The starting design is a 123-residue nanobody, modelled against the helices and loops of a PadR N-terminal domain-containing transcription regulator from Actinomycetes. All structures and binding outcomes here are computed, and none is measured.

Target: MAGMADPAPRDTAVPLNPTAASPLNPTAASLLGFLHRGPQSGWDLTVTAQECIGGFWTVTRSQVYRELAGLARSGAVRELPTEARDRKPYELTDAGRDAFARWIADLPGPEVIRHPLLLFLSFGEHVPEPRLTEAIEQHRAAHRDDLARYRASAEHVTDPYAAATLDFGIAYEEMVLAWLDRLPW

Starting nanobody: DVQLVESGGGLVQPGGSLRLSCAASGRTSSIDEMGWFRQAPGKEREFIGAIMVKLGITYYALSEYGRFTISRDNSKNTLYLQMNSLRPEDTAVYYCAADEPSDDDPTGEYTYWGQGTLVTVSS

A model of the two together, with the target as the first chain:
């Protein structure tokens, strides 16, 4: 039986590049990506992240601020003076551009999917009928709400790449709702 | 200068539902984000989710998939947390928080906090 889904972390004895000792995680990489358009404050980046990737990548404000601070420490971004405005914008450095370019050059790996309702249903013979119906209705309501939000967003999307990820979200929610409607419970 | 008052907590049985309210008053026009947190006895405070007030965008910590919904009534400056399918491990003090995010604050911590409302889930 396949006992491992992911490889264990490897112990590396010596960092090869101290300024890049930590791998660029997807949230940090996304911030570097957004900064290609020009300087943005931590709040602006939080808003941008939620609008652009929040539907499929979990991002919180504290994560954005933490990652931004780390990027500043590693030299991937630079704080700009606040004298010009009330904000403290960050701008992408050459090191940050290089780090993003390296990150985006790799092909994306397979998604890791956890699907709690499917897991729950795999043991459905152990679930009393009222609880099974309740779980299905709870999930239906949540997916219906998600679909409504994605459709509303789609009315305003002009970027073809953003449209493609949003279209995936709509198709996914439509498929899940159709599947839920076919369930006998 | 901003006051937050949570209400709606109480005792509920496992599988039950509860809606928490958070009334905001004072200088609320500068608030850009409001959120819900909880703290179980002996544990650290845990982020549940937030709403970007001006955009209406909500987002959640991963662990609360589908069970909790955040909404806001702009006309009443009231934030809501709808909690469904409650479990004993949801027992905690629930806090409303509000913030005018500042680029000066590298922690991203919320500025204004309510006193909390206790939710107990037990049979």
């Amino acid at each position: 039986m396949a006992g491992m889904a992911d490889p264990a972390p490897r112990d590396t004895a010596v960092p090869l590049n101290p300024t890049a000792a930590s791998p660029l995680n997807p949230t940090a990489a996304s911030l570097l990506g957004f900064l290609h358009r020009g300087p943005q404050s931590g709040w602006d980046l939080t808003v941008t992240a939620q609008e652009c990737i929040g539907g499929f990548w979990t991002v919180t404000r504290s994560q954005v601020y933490r990652e931004l601070a780390g990027l500043a420490r590693s030299g991937a971004v630079r704080e700009l003076p606040t004298e010009a405005r009330d904000r403290k914008p960050y701008e992408l450095t050459d090191a940050g551009r290089d780090a993003f370019a390296r990150w985006i050059a790799d092909l994306p790996g397979p998604e890791v999917i956890r699907h709690p309702l499917l897991l729950f249903l795999s043991f459905g013979e152990h679930v009393p009928e009222p609880r099974l119906t309740e779980a299905i209705e709870q999930h239906r309501a949540a997916h219906r709400d998600d679909l409504a939000r994605y459709r509303a967003s789609a009315e305003h999307v002009t970027d073809p790449y953003a449209a493609a990820t949003l279209d995936f979200g709509i198709a996914y929610e439509e498929m899940v709702l159709a599947w839920l409607d076919r369930l006998p419970w | 200068d901003v006051q937050l008052v949570e209400s709606g907590g109480g005792l509920v049985q496992p599988g039950g539902s509860l809606r928490l309210s958070c009334a905001a008053s004072g200088r609320t026009s500068s608030i850009d984000e409001m959120g819900w947190f909880r703290q179980a006895p002996g544990k650290e405070r845990e982020f549940i989710g937030a709403i970007m007030v001006k955009l209406g965008i909500t987002y959640y910590a991963l662990s609360e998939y589908g069970r909790f919904t955040i909404s806001r009534d702009n006309s009443k400056n009231t934030l809501y947390l709808q909690m469904n399918s409650l479990r004993p491990e949801d027992t905690a003090v629930y806090y409303c928080a509000a913030d005018e995010p500042s680029d000066d604050d590298p922690t991203g911590e919320y500025t204004y906090w309510g006193q909390g409302t206790l939710v107990t889930v037990s049979s």

Numbering runs sequentially along each chain, without an antibody scheme. The nanobody's CDR1 and CDR2 loops gather around target Trp43, while its acidic CDR3 reaches target Arg61 and Lys88. Every mutation is in the binder, and each variant is compared with the baseline, the best design so far.

Do p.Asp32Phe and p.Glu33Trp leave binding intact? Both original residues rest on target Trp43, and Glu33 forms a salt bridge with target Arg61. No, predicted binding is badly impaired. No reliable pose emerges, perhaps because the rings crowd the site while removing a charge pair.

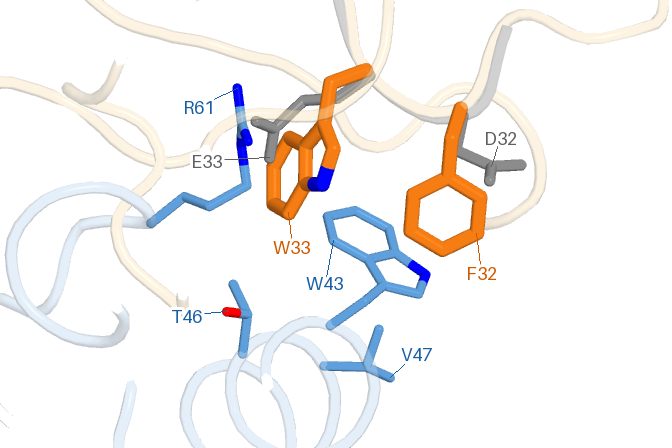
Mutations p.Asp32Phe and p.Glu33Trp are overlaid on the baseline pose, with old side chains gray, new ones orange, and target residues, including Trp43 and Arg61, blue. Here and below, any dashes link polar atoms that lie close in one sampled model; only those that persist from model to model count as bonds in the text.

Suppose p.Ile57Arg and p.Pro101Phe are introduced: what happens? Ile57 grazes target Gln50 and Glu51, while Pro101 lies against target Trp43 and Arg61. Binding is expected to weaken sharply. The placement is uncertain, but losing proline's rigidity may disturb CDR3.

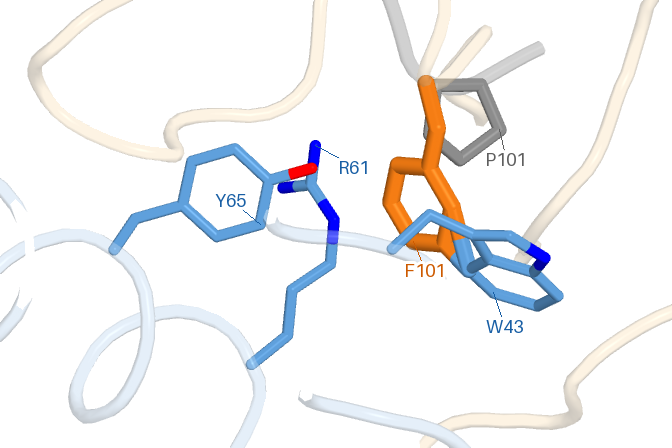
Mutation p.Pro101Phe appears with target Trp43, Arg61 and Tyr65.

Is p.Met52Lys with p.Pro101Phe a help or a hindrance? Met52 covers target Trp43, Thr46, Val47 and Gln50, sharing the tryptophan with Pro101. The prediction is a major hindrance. The binder finds no convincing position, and burying lysine's charge on a largely nonpolar patch may contribute.

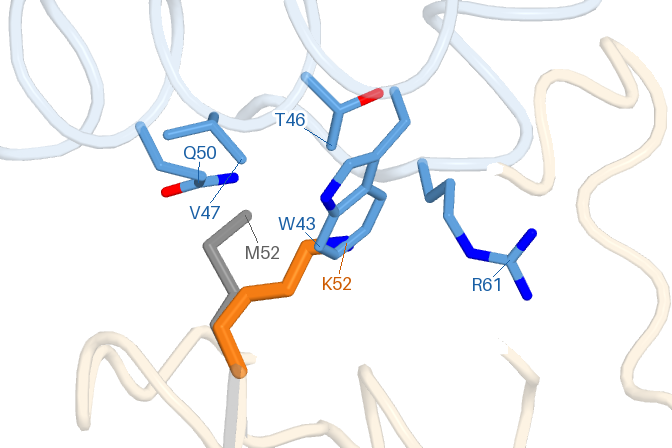
Mutation p.Met52Lys is overlaid on the baseline pose near target Trp43, Thr46, Val47 and Gln50.

What's the outcome of p.Asp104Trp and p.Gly108Met? Asp104 pairs with target Lys88, and Gly108's backbone hydrogen-bonds to target Arg61. Computed binding falls steeply. With no trustworthy pose, the lost salt bridge and added bulk are only suspects.

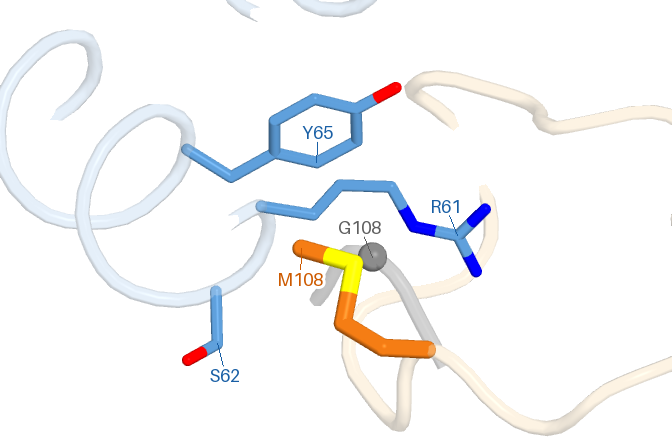
Mutation p.Gly108Met appears with target Arg61, Ser62 and Tyr65.

Does binding survive p.Ile57Phe and p.Pro101Phe? The isoleucine skims target Gln50 and Glu51, and the proline meets target Trp43 and Arg61. No, it is predicted to suffer greatly, with no settled pose. Charged and aromatic replacements at binder position 57 fare alike, casting suspicion on the shared proline mutation without isolating it.

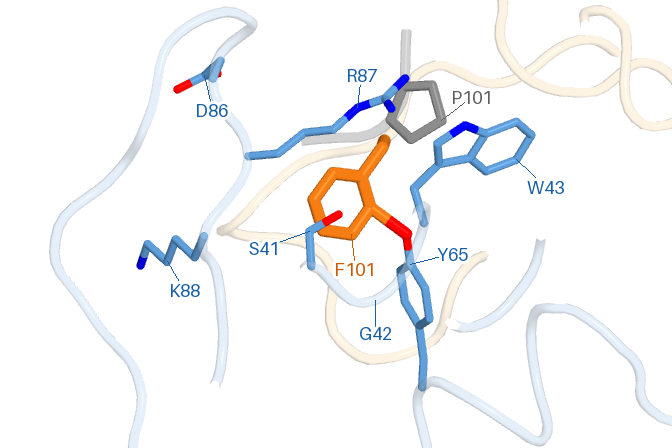
Mutation p.Pro101Phe appears with target Trp43, Tyr65 and Asp86 through Lys88.

What if p.Pro101Leu and p.Gly108Met are introduced, replacing residues that both contact target Arg61? Modelled binding weakens severely. The new contacts are unresolved, but proline and glycine have unusual backbone preferences that this loop may need.

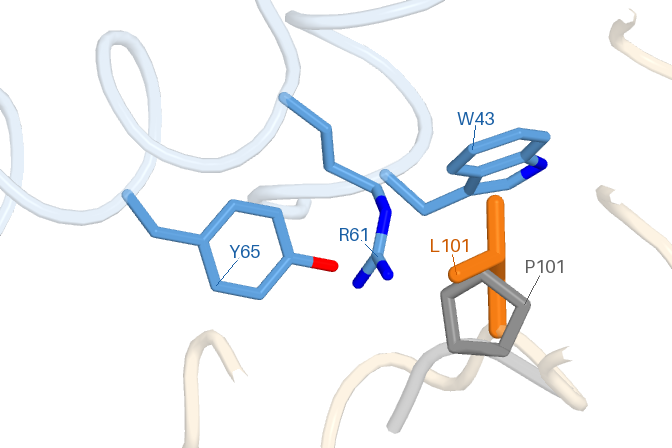
Mutation p.Pro101Leu is overlaid on the baseline pose near target Trp43, Arg61 and Tyr65.

What's the verdict on p.Leu55Thr with p.Pro101Phe? Leu55 leans on target Val47, and Pro101 on target Trp43 and Arg61. The pair is a large predicted hindrance and yields no dependable pose. Threonine offers less nonpolar surface, possibly compounding the loss of proline.

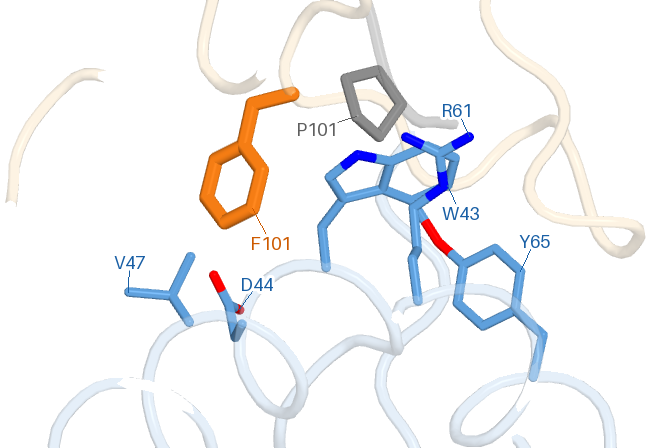
Mutation p.Pro101Phe appears with target Trp43, Val47 and Arg61.

What comes of p.Tyr59Thr and p.Gly108Gln? Tyr59 lies across target Gln50 and Thr60, while Gly108's backbone bonds to target Arg61. Predicted binding drops heavily. The docking is unclear, though threonine may leave a gap and glutamine may crowd the loop.

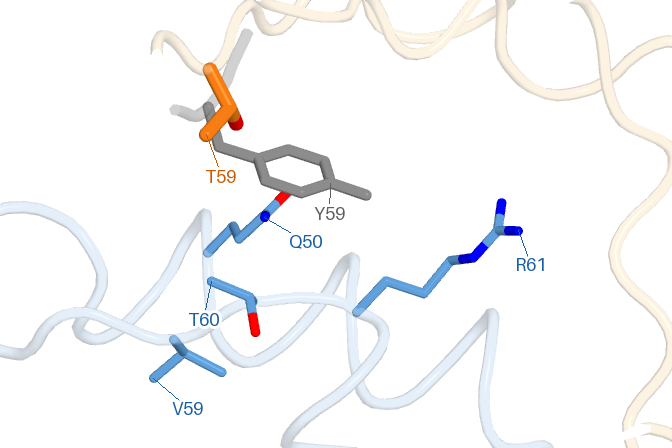
Mutation p.Tyr59Thr appears with target Gln50, Val59, Thr60 and Arg61.

Do p.Met52Gln and p.Ser102Met preserve binding? Met52 occupies the patch around target Trp43, and Ser102 just brushes target Tyr65. No, the computed result is far worse. There is no credible pose to inspect, but a polar amide may suit that patch poorly.

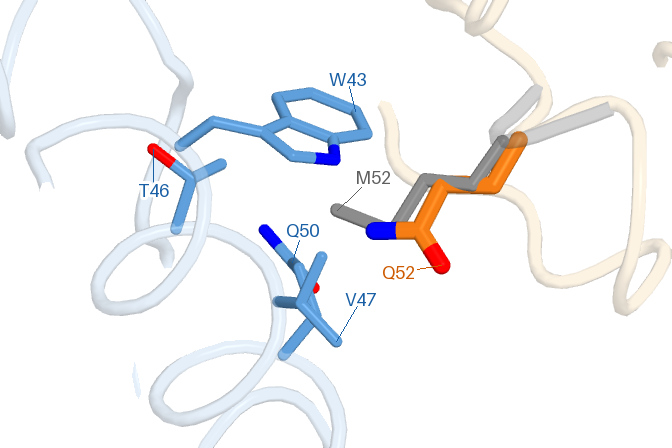
Mutation p.Met52Gln is overlaid on the baseline pose near target Trp43, Thr46, Val47 and Gln50.

Suppose the same residues, on the target's Trp43 patch and near its Tyr65, receive p.Met52Phe and p.Ser102Asn. What happens? Binding is expected to improve greatly, and this variant becomes the baseline. Phe52 keeps methionine's partners, while Asn102 lightly touches target Arg85, Asp86 and Arg87.

Elsewhere, binder Glu33 trades packing against target Trp43 for a hydrogen bond to it, and binder Ile57 and Tyr59 settle against target Glu51 and Thr46, respectively. Binder Pro101 loses its packing with target Trp43, and binder Asp103 its bond to the backbone of target Lys88. A rigid aromatic ring plausibly fills the helical patch better, although either mutation could contribute.

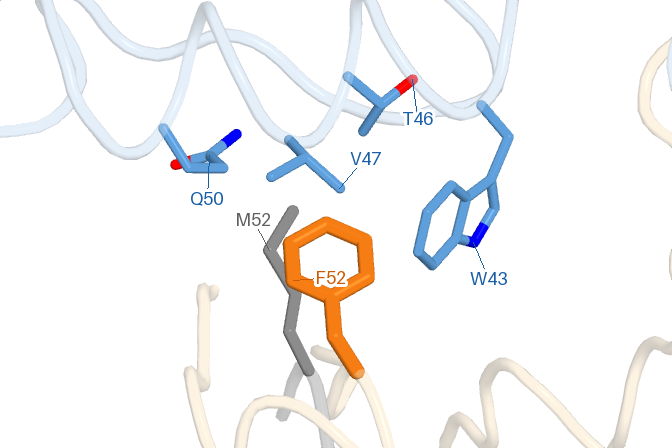
Mutation p.Met52Phe appears with target Trp43, Thr46, Val47 and Gln50.

Do p.Tyr59Arg and p.Glu109Tyr help or hinder? Tyr59 now rests on target Thr46 and Gln50, and Glu109 only grazes target Arg61. They strongly hinder predicted binding, leaving the pose undetermined. Losing a ring and making the binder more positive near a target arginine could both be costly.

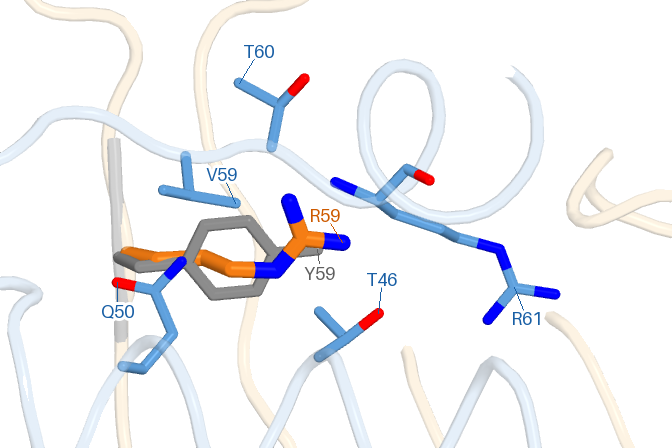
Mutation p.Tyr59Arg is overlaid on the baseline pose near target Thr46, Gln50 and Arg61.

What's the outcome of p.Asp32Glu and p.Asn102Thr? In this baseline, Asp32 touches target Trp43 and pairs with target Arg87, whose loop Asn102 skims. The result is a large reduction in modelled binding. No reliable contacts are available to explain why such modest changes cost so much.

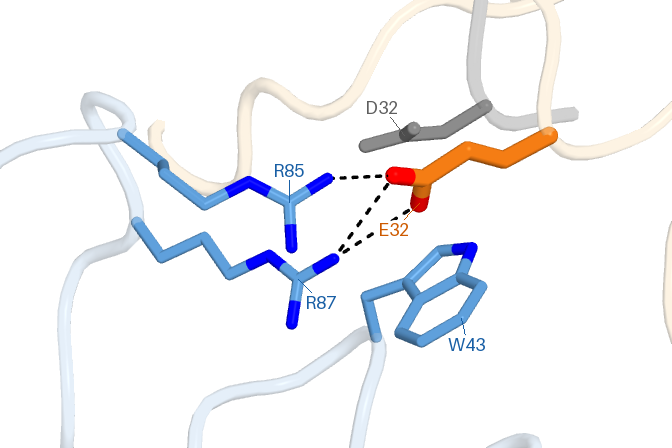
Mutation p.Asp32Glu appears with target Trp43, Arg85 and Arg87.

Do p.Asn102Arg and p.Asp103Glu leave binding intact? Asn102 skirts target Arg85 through Arg87, while Asp103's backbone hydrogen-bonds to target Asp86 and Lys88. Yes, and predicted binding improves, so both join the baseline.

Arg102 bonds backbone to backbone with target Arg87. Glu103 does likewise with target Ala84 and Asp86, and also lies against target Lys88, forming a salt bridge. The binder's framework Tyr65 gains packing with target His139 and Ala142 and a hydrogen bond to target His143, while binder Pro101 loses its packing with target Arg87. Glutamate's extra reach may let charge pairing and backbone pairing coexist, though its effect is not isolated.

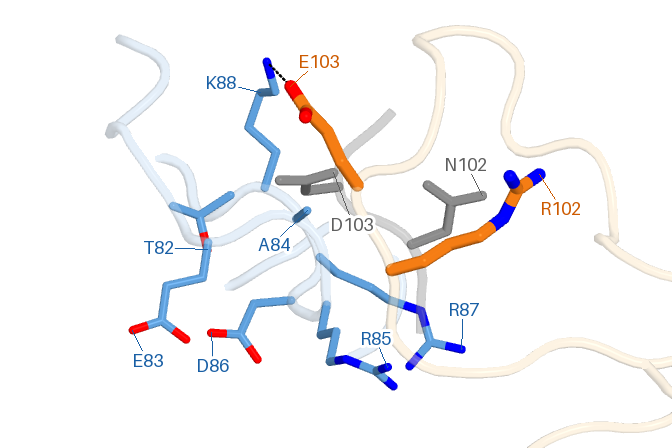
Mutations p.Asn102Arg and p.Asp103Glu appear with target Thr82 through Lys88.

What would p.Phe52Leu and p.Asp99Trp do? Phe52 covers target Trp43, Thr46 and Val47, and Asp99 forms salt bridges with target Arg61 and Arg87. Binding is expected to weaken drastically, with no clear placement. Tryptophan cannot balance those charges, and leucine may fill the patch less well.

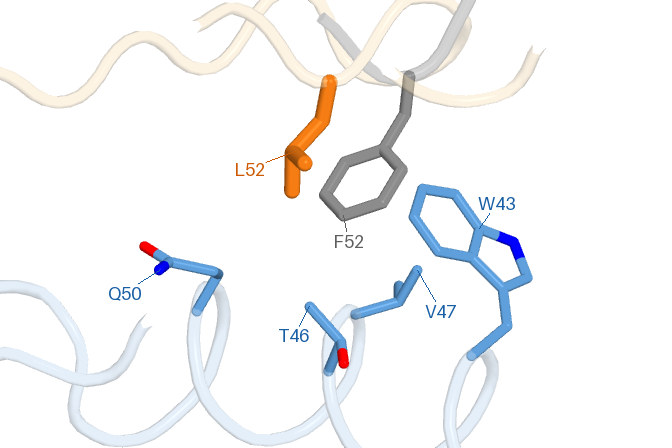
Mutation p.Phe52Leu appears with target Trp43, Thr46, Val47 and Gln50.

Are p.Ile57Thr and p.Tyr110Phe a help, a hindrance or neither? Ile57 sits against target Glu51, and Tyr110 against target Arg61. They are a severe hindrance in the prediction. The pose is too uncertain to show why, though both reduced packing and the missing tyrosine hydroxyl are candidates.

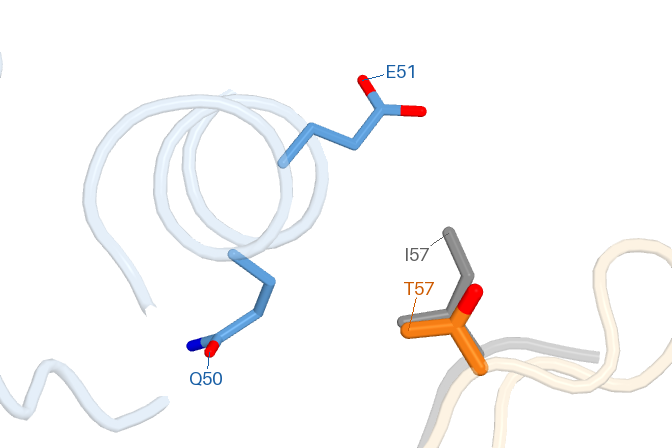
Mutation p.Ile57Thr is overlaid on the baseline pose near target Gln50 and Glu51.

The best design therefore carries p.Met52Phe, p.Ser102Arg and p.Asp103Glu. It has a confidently modelled interface and is predicted to bind far better than the start.

Final nanobody: DVQLVESGGGLVQPGGSLRLSCAASGRTSSIDEMGWFRQAPGKEREFIGAIFVKLGITYYALSEYGRFTISRDNSKNTLYLQMNSLRPEDTAVYYCAADEPREDDPTGEYTYWGQGTLVTVSS

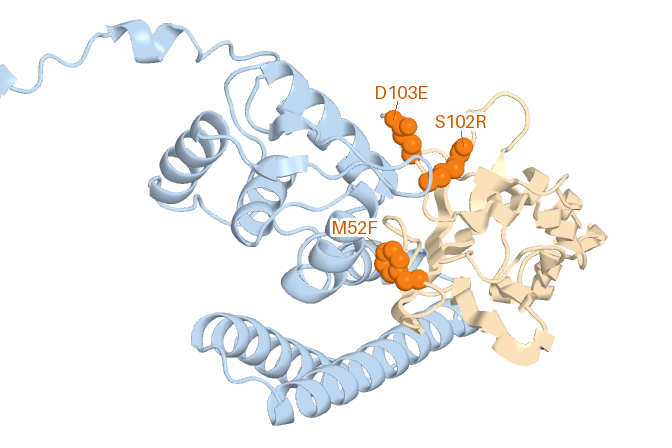
The final complex shows the target in pale blue and the binder in pale orange, with side chains that differ from the start as orange spheres.

Against this target, the predictions favor nonpolar cover for the helix bearing Trp43: an aromatic ring at binder position 52, supported by Leu55, Ile57 and Tyr59. They also favor acids facing the target's basic residues, with binder Glu33 and Asp99 at Arg61, binder Asp32 and Asp99 at Arg87, and binder Glu103 at Lys88. Binder Arg102 and Glu103 add backbone bonds to the target's loop, and the framework's Phe47 and Tyr65 supply further aromatic packing.

Because the mutations come in pairs, warnings about single positions remain inferences. With that caution, the predictions favor keeping binder Pro101 and Gly108, avoiding polar side chains at position 52, leaving the neighboring CDR2 packing residues at full size, and not trading salt-bridging acids for bulky rings.